# Side-chain substitutions in a minibinder against a Streptomyces acetyltransferase

The target was a GNAT family N-acetyltransferase from Streptomyces.

Target sequence: MLFDDQGCGIGLKVMRYEFAAARGDAYDDNWLVVRGEVVTPEGRRTFTEPCLLTDEARRLSAWLREAAADGGAPAVLDFIEPTLTFRRVPEGVRVGLAHAGPGLPDAVDVRVGPAGLLRAADAWDAELAPFPAR

Starting binder sequence: MSDEYVIDLLYKAVKLRSLEEFSEEEIEAMREFVEKYGANFEDISNPEKNPESEARRIVRQVIAKWKQ

Backbone model:
């Protein structure tokens, strides 16, 4: 979803809820298994981690739209699990990757403007549509 | 040692299921942080007490309390 004009960056997909059957716990019921594809000039790496809550995933959508509005978004978006962070940088977004797996960079900088941020938010909303808070 | 760094250590400890790669200072920092937020460090650190999935669930709750 966040790719520069050279095709480098990160794509995120939602694979499933971590626990298929709801158990009545607001956290356990809402963990999402996220698949990431990280593309750099050195190659492509992937990870799969249960690293976002449903409400955190929606905060990411909102953050991308606010970042596109130039000055609306917080400088850093982070989450309960440290796997992903999103940071505004002058020319786009820095996506931090922690403990996601061997061979992954510590971060990927994605050169992307407002239109790219809005397209990323739209793509992420489409990924989230099957996974409401429960 | 910053809270963010200790959180990274906890996440590593859960994934490794072993404390052997951590210094005594790091282990004590993890213990103090976990206990500050109402959890028992052995429930996270001892694989004979809990499997990885349960240890990870406890760490998530600790981090959630820290963020409040």
């Amino acid at each position: 979803m966040l790719f520069d004009d050279q095709g480098c960056g990160i794509g995120l997909k939602v694979m499933r809820y971590e626990f298929a059957a709801a158990r009545g716990d607001a956290y356990d019921d809402n963990w999402l298994v996220v698949r990431g594809e990280v593309v750099t000039p050195e190659g492509r790496r992937t990870f799969t981690e249960p690293c976002l809550l449903t409400d955190e995933a929606r905060r990411l959508s909102a953050w991308l739209r606010e970042a596109a509005a130039d000055g609306g978004a917080p400088a850093v978006l982070d989450f309960i699990e440290p796997t992903l962070t999103f940071r505004r940088v002058p020319e786009g977004v820095r996506v931090g990757l922690a403990h996601a797996g061997p061979g992954l960079p510590d971060a990927v900088d994605v050169r992307v403007g407002p239109a790219g941020l809005l397209r990323a938010a739209d793509a992420w909303d489409a990924e989230l549509a099957p996974f409401p808070a429960r | 040692m910053s809270d963010e760094y200790v959180i990274d250590l906890l996440y590593k400890a859960v994934k490794l299921r072993s404390l052997e790669e951590f210094s005594e200072e790091e282990i004590e920092a993890m213990r103090e942080f976990v206990e500050k937020y109402g959890a028992n460090f052995e429930d996270i650190s001892n694989p004979e007490k809990n499997p990885e999935s349960e240890a990870r669930r406890i760490v998530r709750q600790v981090i959630a309390k820290w963020k409040q």

All structures and binding effects described here were computed rather than measured, and they could be mistaken.

## Step 1. Ala64Ile

The predicted interaction of the Ala64Ile variant was far stronger than that of the starting design. In the binder's fourth helix, Ala64 had touched only target Tyr27, whereas isoleucine reached both Tyr27 and Ile80. Its branched, nonpolar side chain probably fitted the space between them.

Elsewhere, binder Asp8 gained a hydrogen bond to target His99, and binder Arg57 a salt bridge to target Asp28. Binder Arg60 and Lys67 lost contact with target Ile80, and Lys67 also lost its salt bridge to target Asp78. The variant became the working design.

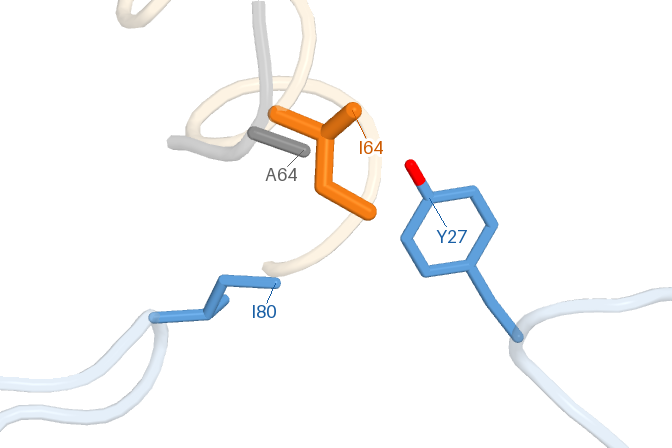
Ala64Ile beside target Tyr27 and Ile80, with the old side chain in gray, the new one in orange and target residues in blue. Only one of the repeated predictions is pictured each time, with dashes for its possible hydrogen bonds; the text goes by what most predictions agree on, which may be fewer bonds.

## Step 2. Arg56Ile

Arg56Ile greatly destabilized the modelled complex and was not kept. From the fourth helix, Arg56 had formed salt bridges with target Glu49 and Glu81 while resting against Pro50. Isoleucine only grazed Glu81. This acidic patch appeared to need a long, positively charged partner.

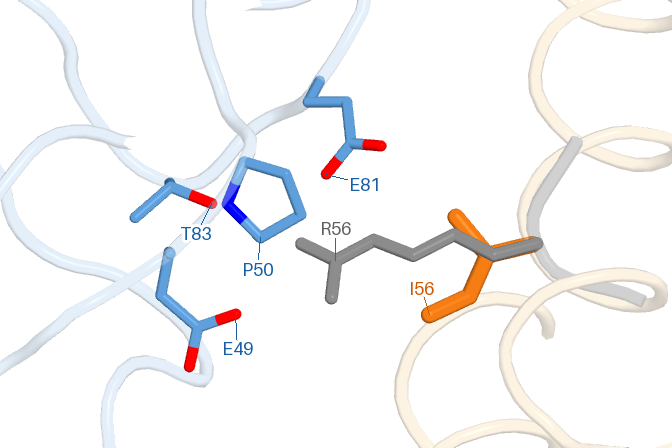
Arg56Ile with target Glu49, Pro50, Glu81 and Thr83.

## Step 3. Ile64Tyr

The calculation for Ile64Tyr suggested poorer binding than for the working design. Tyrosine kept the contact with target Tyr27 but lost Ile80. Binder Arg60 gained packing and a backbone hydrogen bond with Tyr27, evidently too little to compensate. The flat ring probably fitted the site less well than isoleucine, which was retained.

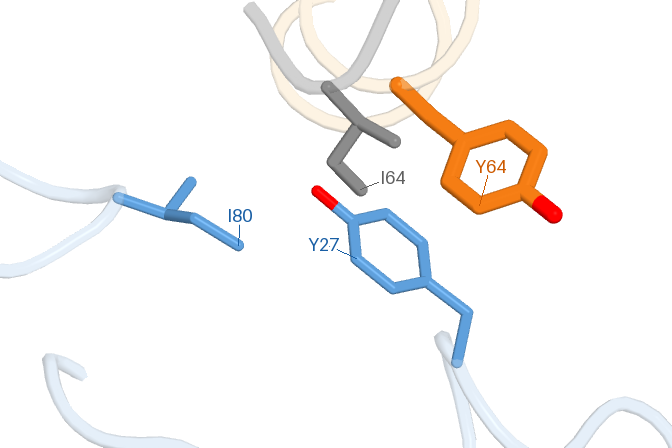
Ile64Tyr with target Tyr27 and Ile80.

## Step 4. Arg56Gln

After Arg56Gln, predicted binding fell far below that of the working design. Glutamine lay against target Glu81 and hydrogen-bonded to it, but the salt bridges and the contact with target Pro50 were gone. Binder Lys15 also lost its hydrogen bond to the backbone of target His99, and binder Ile63 its contact with target Ile80. A neutral polar group seemed unable to replace the charge and reach of Arg56, which stayed.

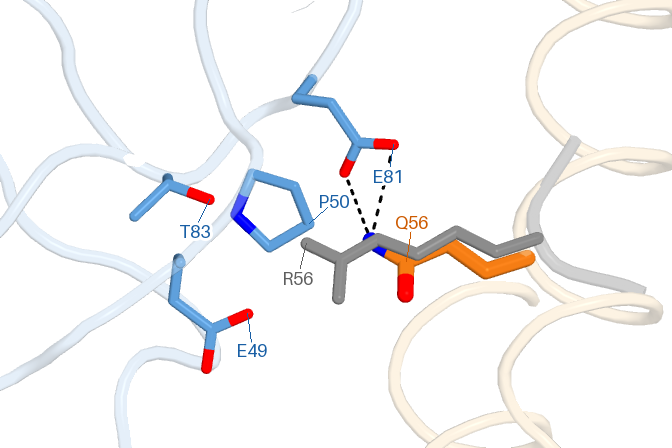
Arg56Gln with target Glu49, Pro50, Glu81 and Thr83.

## Step 5. Ile64Trp

The Ile64Trp variant had lower predicted affinity than the working design and was set aside. Like tyrosine, tryptophan touched target Tyr27 and gave up Ile80. Binder Arg60 and Gln61 both settled against Tyr27, with Arg60 adding a backbone hydrogen bond. Together, the aromatic variants suggested that extra contact around Tyr27 was worth less than a close fit to both target side chains.

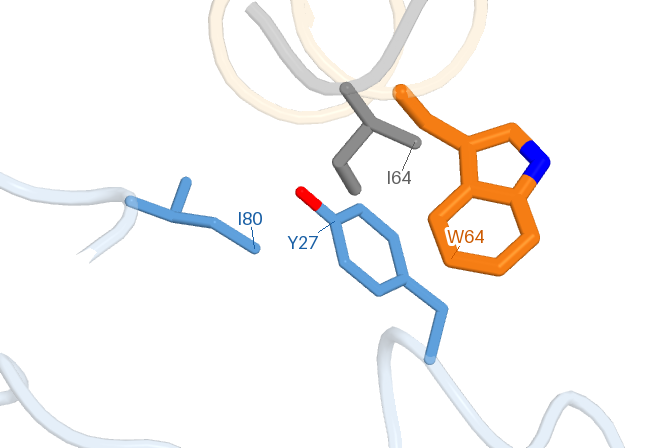
Ile64Trp with target Tyr27 and Ile80.

## Step 6. Tyr11Arg

With Tyr11Arg, the modelled interaction lost much of its strength. In the binder's first helix, Tyr11 had lain against target Glu81, Pro82 and His99. Arginine kept only Pro82 of these, although it hydrogen-bonded to the backbone of target Ile80. Binder Ile63 also lost its packing against Ile80. A broad ring probably covered this surface better than a flexible, charged chain, and the working design was unchanged.

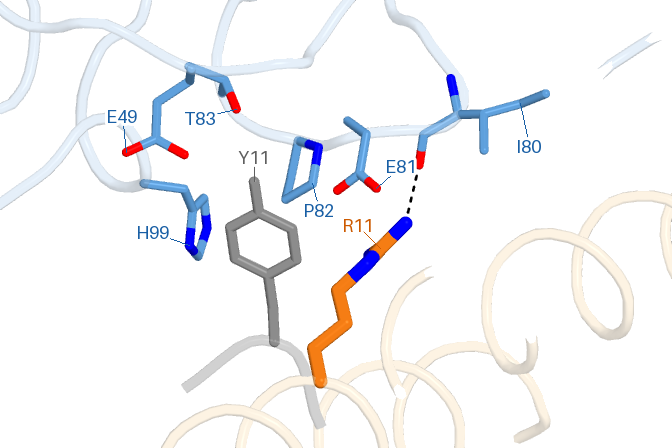
Tyr11Arg with target residues including Ile80, Glu81, Pro82 and His99.

## Step 7. Asp8His and Lys15Tyr

Together, Asp8His and Lys15Tyr destabilized the predicted complex, and neither was kept. Both lay in the first helix. His8 merely brushed target His99, to which Asp8 had hydrogen-bonded. Tyr15 still leaned on His99 but lacked lysine's hydrogen bond to that residue's backbone and its salt bridge to target Glu49.

Binder Tyr11 also lost contact with His99, while binder Lys67 regained target Ile80. The missing polar interactions were a plausible cause, but the cost could not be divided between the substitutions.

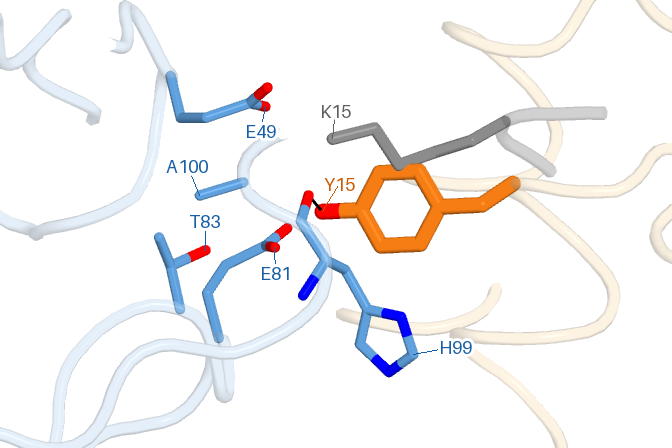
Lys15Tyr with target Glu49, Glu81, Thr83, His99 and Ala100.

## Step 8. Arg60Met

Modelling Arg60Met suggested far poorer binding, so arginine stayed. From the fourth helix, Arg60 had formed salt bridges with target Glu18 and Glu81, pressed against Trp31 and hydrogen-bonded to the backbone of Pro50. Methionine could not be placed reliably, leaving its contacts unknown. Its side chain has neither a charge nor a hydrogen-bond donor, which may explain the loss.

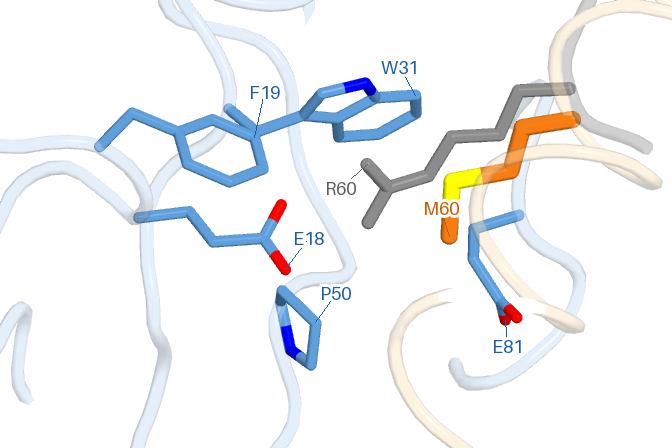
Arg60Met with target Glu18, Phe19, Trp31, Pro50 and Glu81.

## Step 9. Ile63Val

After Ile63Val, predicted binding rose above that of the working design. Valine, one carbon smaller, preserved this fourth-helix position's contact with target Ile80. Binder Arg60 regained packing against Ile80, binder Tyr11 hydrogen-bonded to the Ile80 backbone while losing contact with target His99, and binder Asp8 gained a backbone hydrogen bond with His99.

The smaller side chain may have let other residues sit more favorably against the target. Val63 joined Ile64 in the working design.

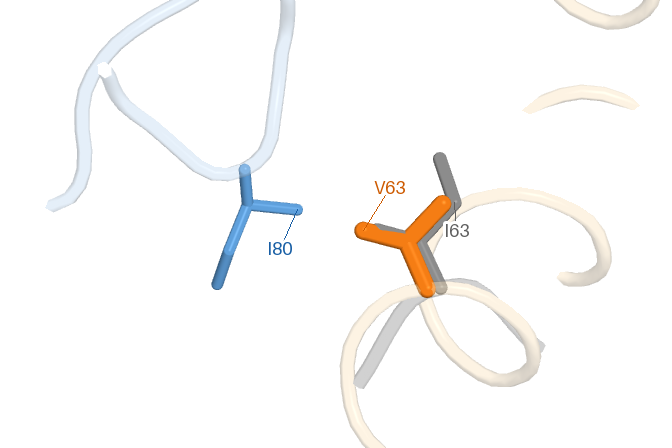
Ile63Val with target Ile80.

## Step 10. Lys12His and Arg57Glu

The variant carrying Lys12His and Arg57Glu had lower computed affinity and was dropped. In the first helix, His12 touched target His99, as lysine had. In the fourth, Glu57 put a negative charge near target Asp28, where arginine had made a salt bridge. Exchanging attraction for repulsion was the likelier cause, although neither substitution was tested alone.

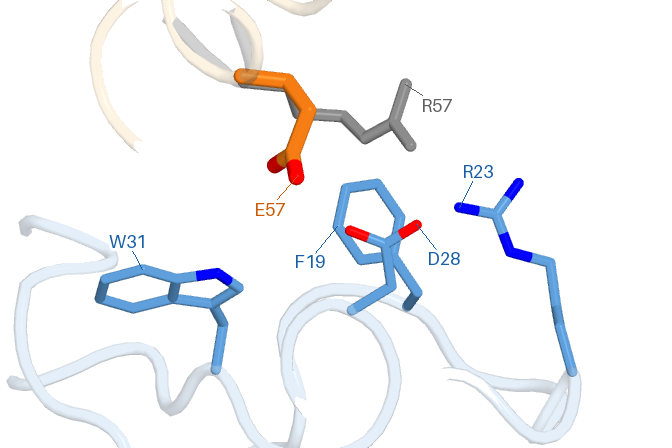
Arg57Glu with target Phe19, Arg23, Asp28 and Trp31.

## Step 11. Ile64Leu

The predicted interaction of the Ile64Leu variant was weaker than that of the working design. Leucine touched target Tyr27 and Ile80, just as isoleucine did, so the contacts did not explain the result. These side chains are isomers that branch at different carbons, which suggested that shape mattered as well as hydrophobicity. Ile64 was retained.

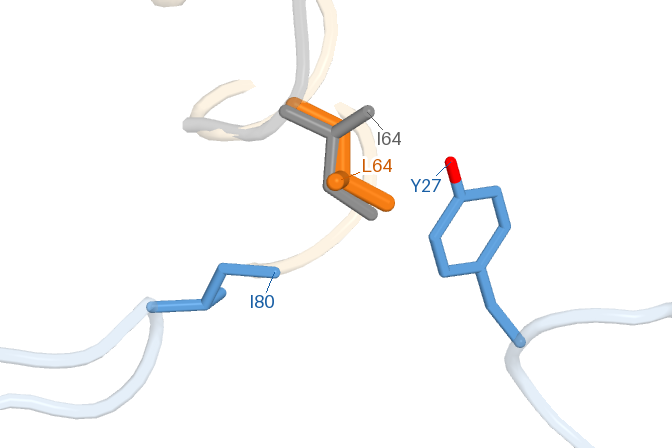
Ile64Leu with target Tyr27 and Ile80.

## Step 12. Tyr11Trp and Ala13Leu

Tyr11Trp and Ala13Leu together stabilized the modelled complex. Tryptophan gave up tyrosine's hydrogen bond to the backbone of target Ile80, but covered His99 as well as Glu81 and Pro82. Binder Arg56 gained packing against Glu81, and binder Asp8 lost its backbone hydrogen bond with His99.

Position 13, also in the first helix, made no lasting target contact as either alanine or leucine. The larger ring at position 11 offered the simpler explanation, but an indirect contribution from Leu13 could not be excluded. Both substitutions entered the working design.

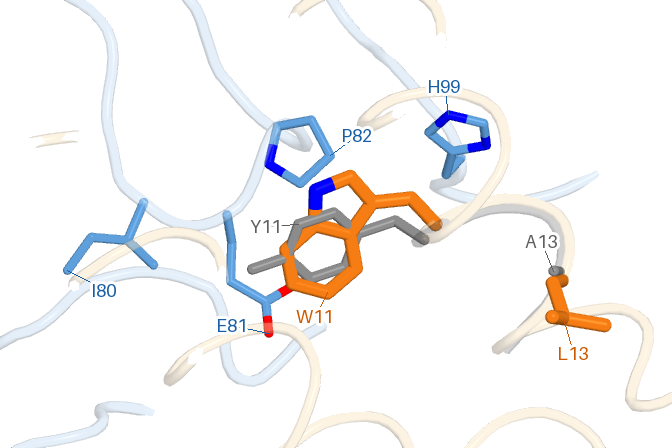
Tyr11Trp and Ala13Leu with target Ile80, Glu81, Pro82 and His99.

## Step 13. Lys15Asn and Ile64Leu

The calculation for Lys15Asn with Ile64Leu suggested much poorer binding, and neither was kept. Asparagine hydrogen-bonded to target His99 but lost the salt bridge to Glu49, while Leu64 again touched target Tyr27 and Ile80. Leucine alone had caused a smaller decline in step 11, so the short, neutral Asn15 probably added to the cost, although the working design had changed in between.

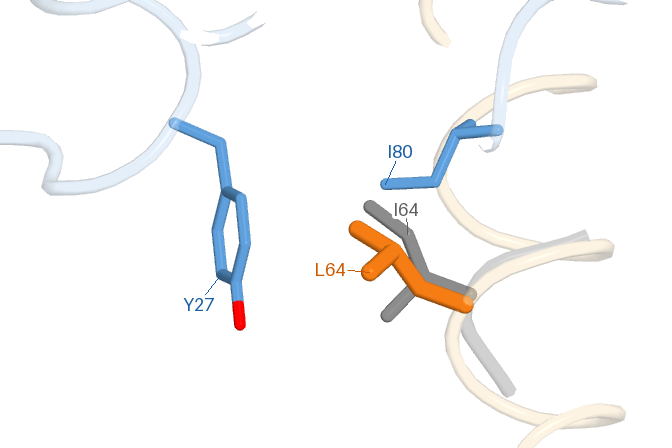
Ile64Leu with target Tyr27 and Ile80.

## Step 14. Lys15Ala

After Lys15Ala, predicted binding fell below that of the working design. Alanine made no persistent contact with the target, giving up both Glu49 and His99. Binder Asp8 and Trp11 lost their contacts with His99 as well. Lys15, which was retained, thus appeared both to supply a salt bridge and to help seat its neighbors.

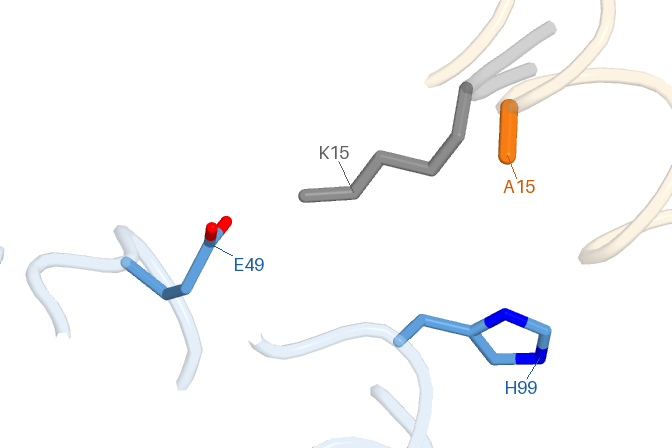
Lys15Ala with target Glu49 and His99.

## Step 15. Lys12Arg and Leu16Thr

The variant carrying Lys12Arg and Leu16Thr had a predicted affinity similar to that of the working design. Arg12 rested against target His99, which lysine had only grazed. Position 16, also in the first helix, had no consistent target contact before or after. Either both substitutions mattered little or their effects cancelled, and they were not carried forward.

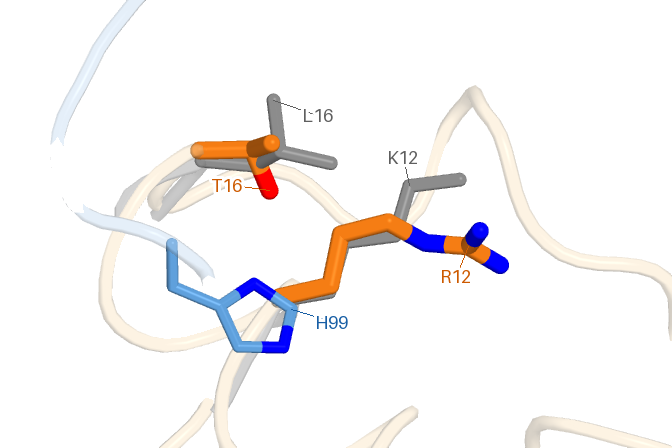
Lys12Arg and Leu16Thr with target His99.

## Step 16. Arg56Leu and Arg60Met

With Arg56Leu and Arg60Met, the computed interaction became far weaker. Neither new side chain could be positioned with confidence. The arginines had between them paired with target Glu18, Glu49 and Glu81, and nonpolar residues cannot form such salt bridges. The result agreed with the earlier single substitutions at these positions, and both arginines stayed.

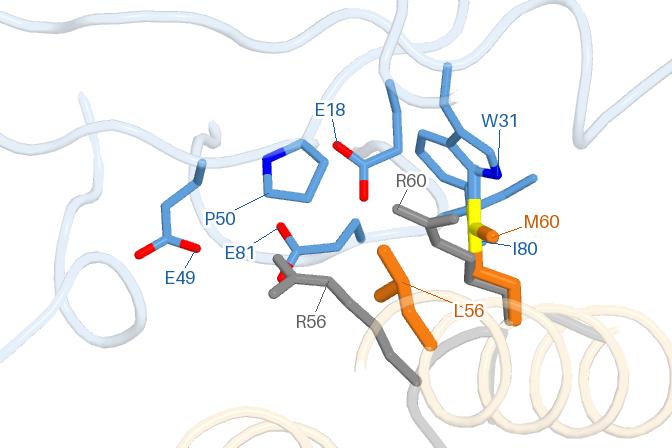
Arg56Leu and Arg60Met with target Glu18, Trp31, Glu49, Pro50, Ile80 and Glu81.

## Step 17. Arg57His

Arg57His destabilized the predicted complex and was not kept. Histidine made only marginal contact with target Asp28, in place of arginine's salt bridge. Being shorter and mostly uncharged at neutral pH, it was probably a poor partner for the carboxylate. This suggested that losing the attraction was costly even without the repulsion introduced in step 10.

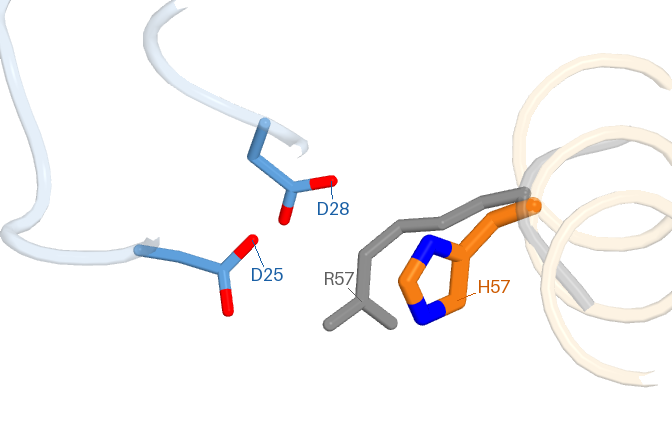
Arg57His with target Asp25 and Asp28.

## Step 18. Arg60Leu

Modelling Arg60Leu suggested far poorer binding than for the working design. Leucine nestled against target Tyr27, Trp31 and Ile80, but lost the salt bridges to Glu18 and Glu81 and the hydrogen bond to the Pro50 backbone.

Binder Lys15 and Arg56 also lost their salt bridges to target Glu49. Lys15 instead paired with target Glu81 and hydrogen-bonded to target Thr83 and the backbone of Ala98. Nonpolar packing apparently could not replace the polar network around Arg60, which was retained.

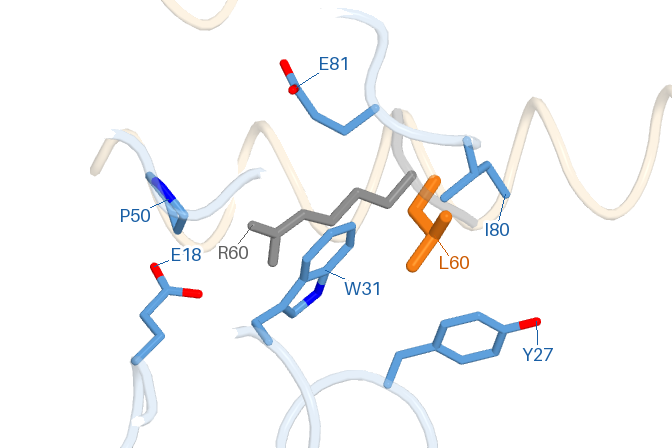
Arg60Leu with target Glu18, Tyr27, Trp31, Pro50, Ile80 and Glu81.

## The final design

The best design in the series was that of step 12, which carried Tyr11Trp, Ala13Leu, Ile63Val and Ala64Ile. It was predicted to bind far better than the starting design, and its interface was modelled with confidence.

Final binder sequence: MSDEYVIDLLWKLVKLRSLEEFSEEEIEAMREFVEKYGANFEDISNPEKNPESEARRIVRQVVIKWKQ

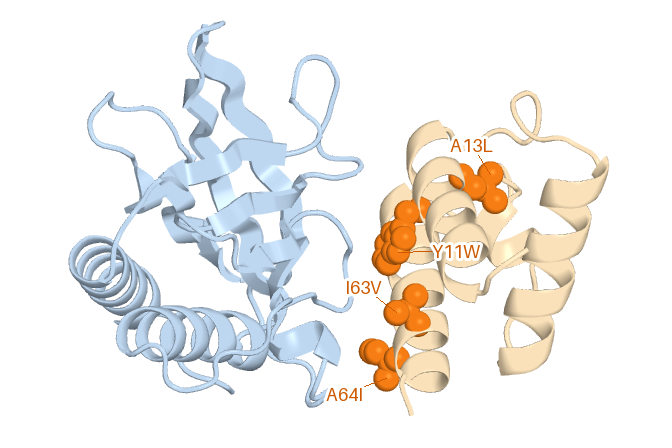
The final complex, with the target in pale blue, the binder in pale orange and side chains that differ from the start as orange spheres.

## What this target wants from a binder

The predictions favored long, positively charged side chains facing the target's acidic residues. In the binder's fourth helix, Arg56 paired with target Glu49 and Glu81, and Arg60 with target Glu18 and Glu81; every replacement of either carried a large predicted cost. Binder Arg57 and Lys15 added salt bridges to target Asp28 and Glu49, respectively.

Around these charges, the predictions favored compact, β-branched side chains: binder Val63 against target Ile80, and binder Ile64 against target Tyr27 and Ile80. In the first helix they favored an aromatic ring at position 11 over target Glu81, Pro82 and His99, with tryptophan ranking best when introduced alongside Leu13. Binder Asp8 supplied a hydrogen bond to His99.

The changes to avoid, according to the predictions, were neutral residues at binder positions 15, 56 and 60, loss of the positive charge at 57, arginine at 11, and leucine or a large aromatic ring in place of Ile64.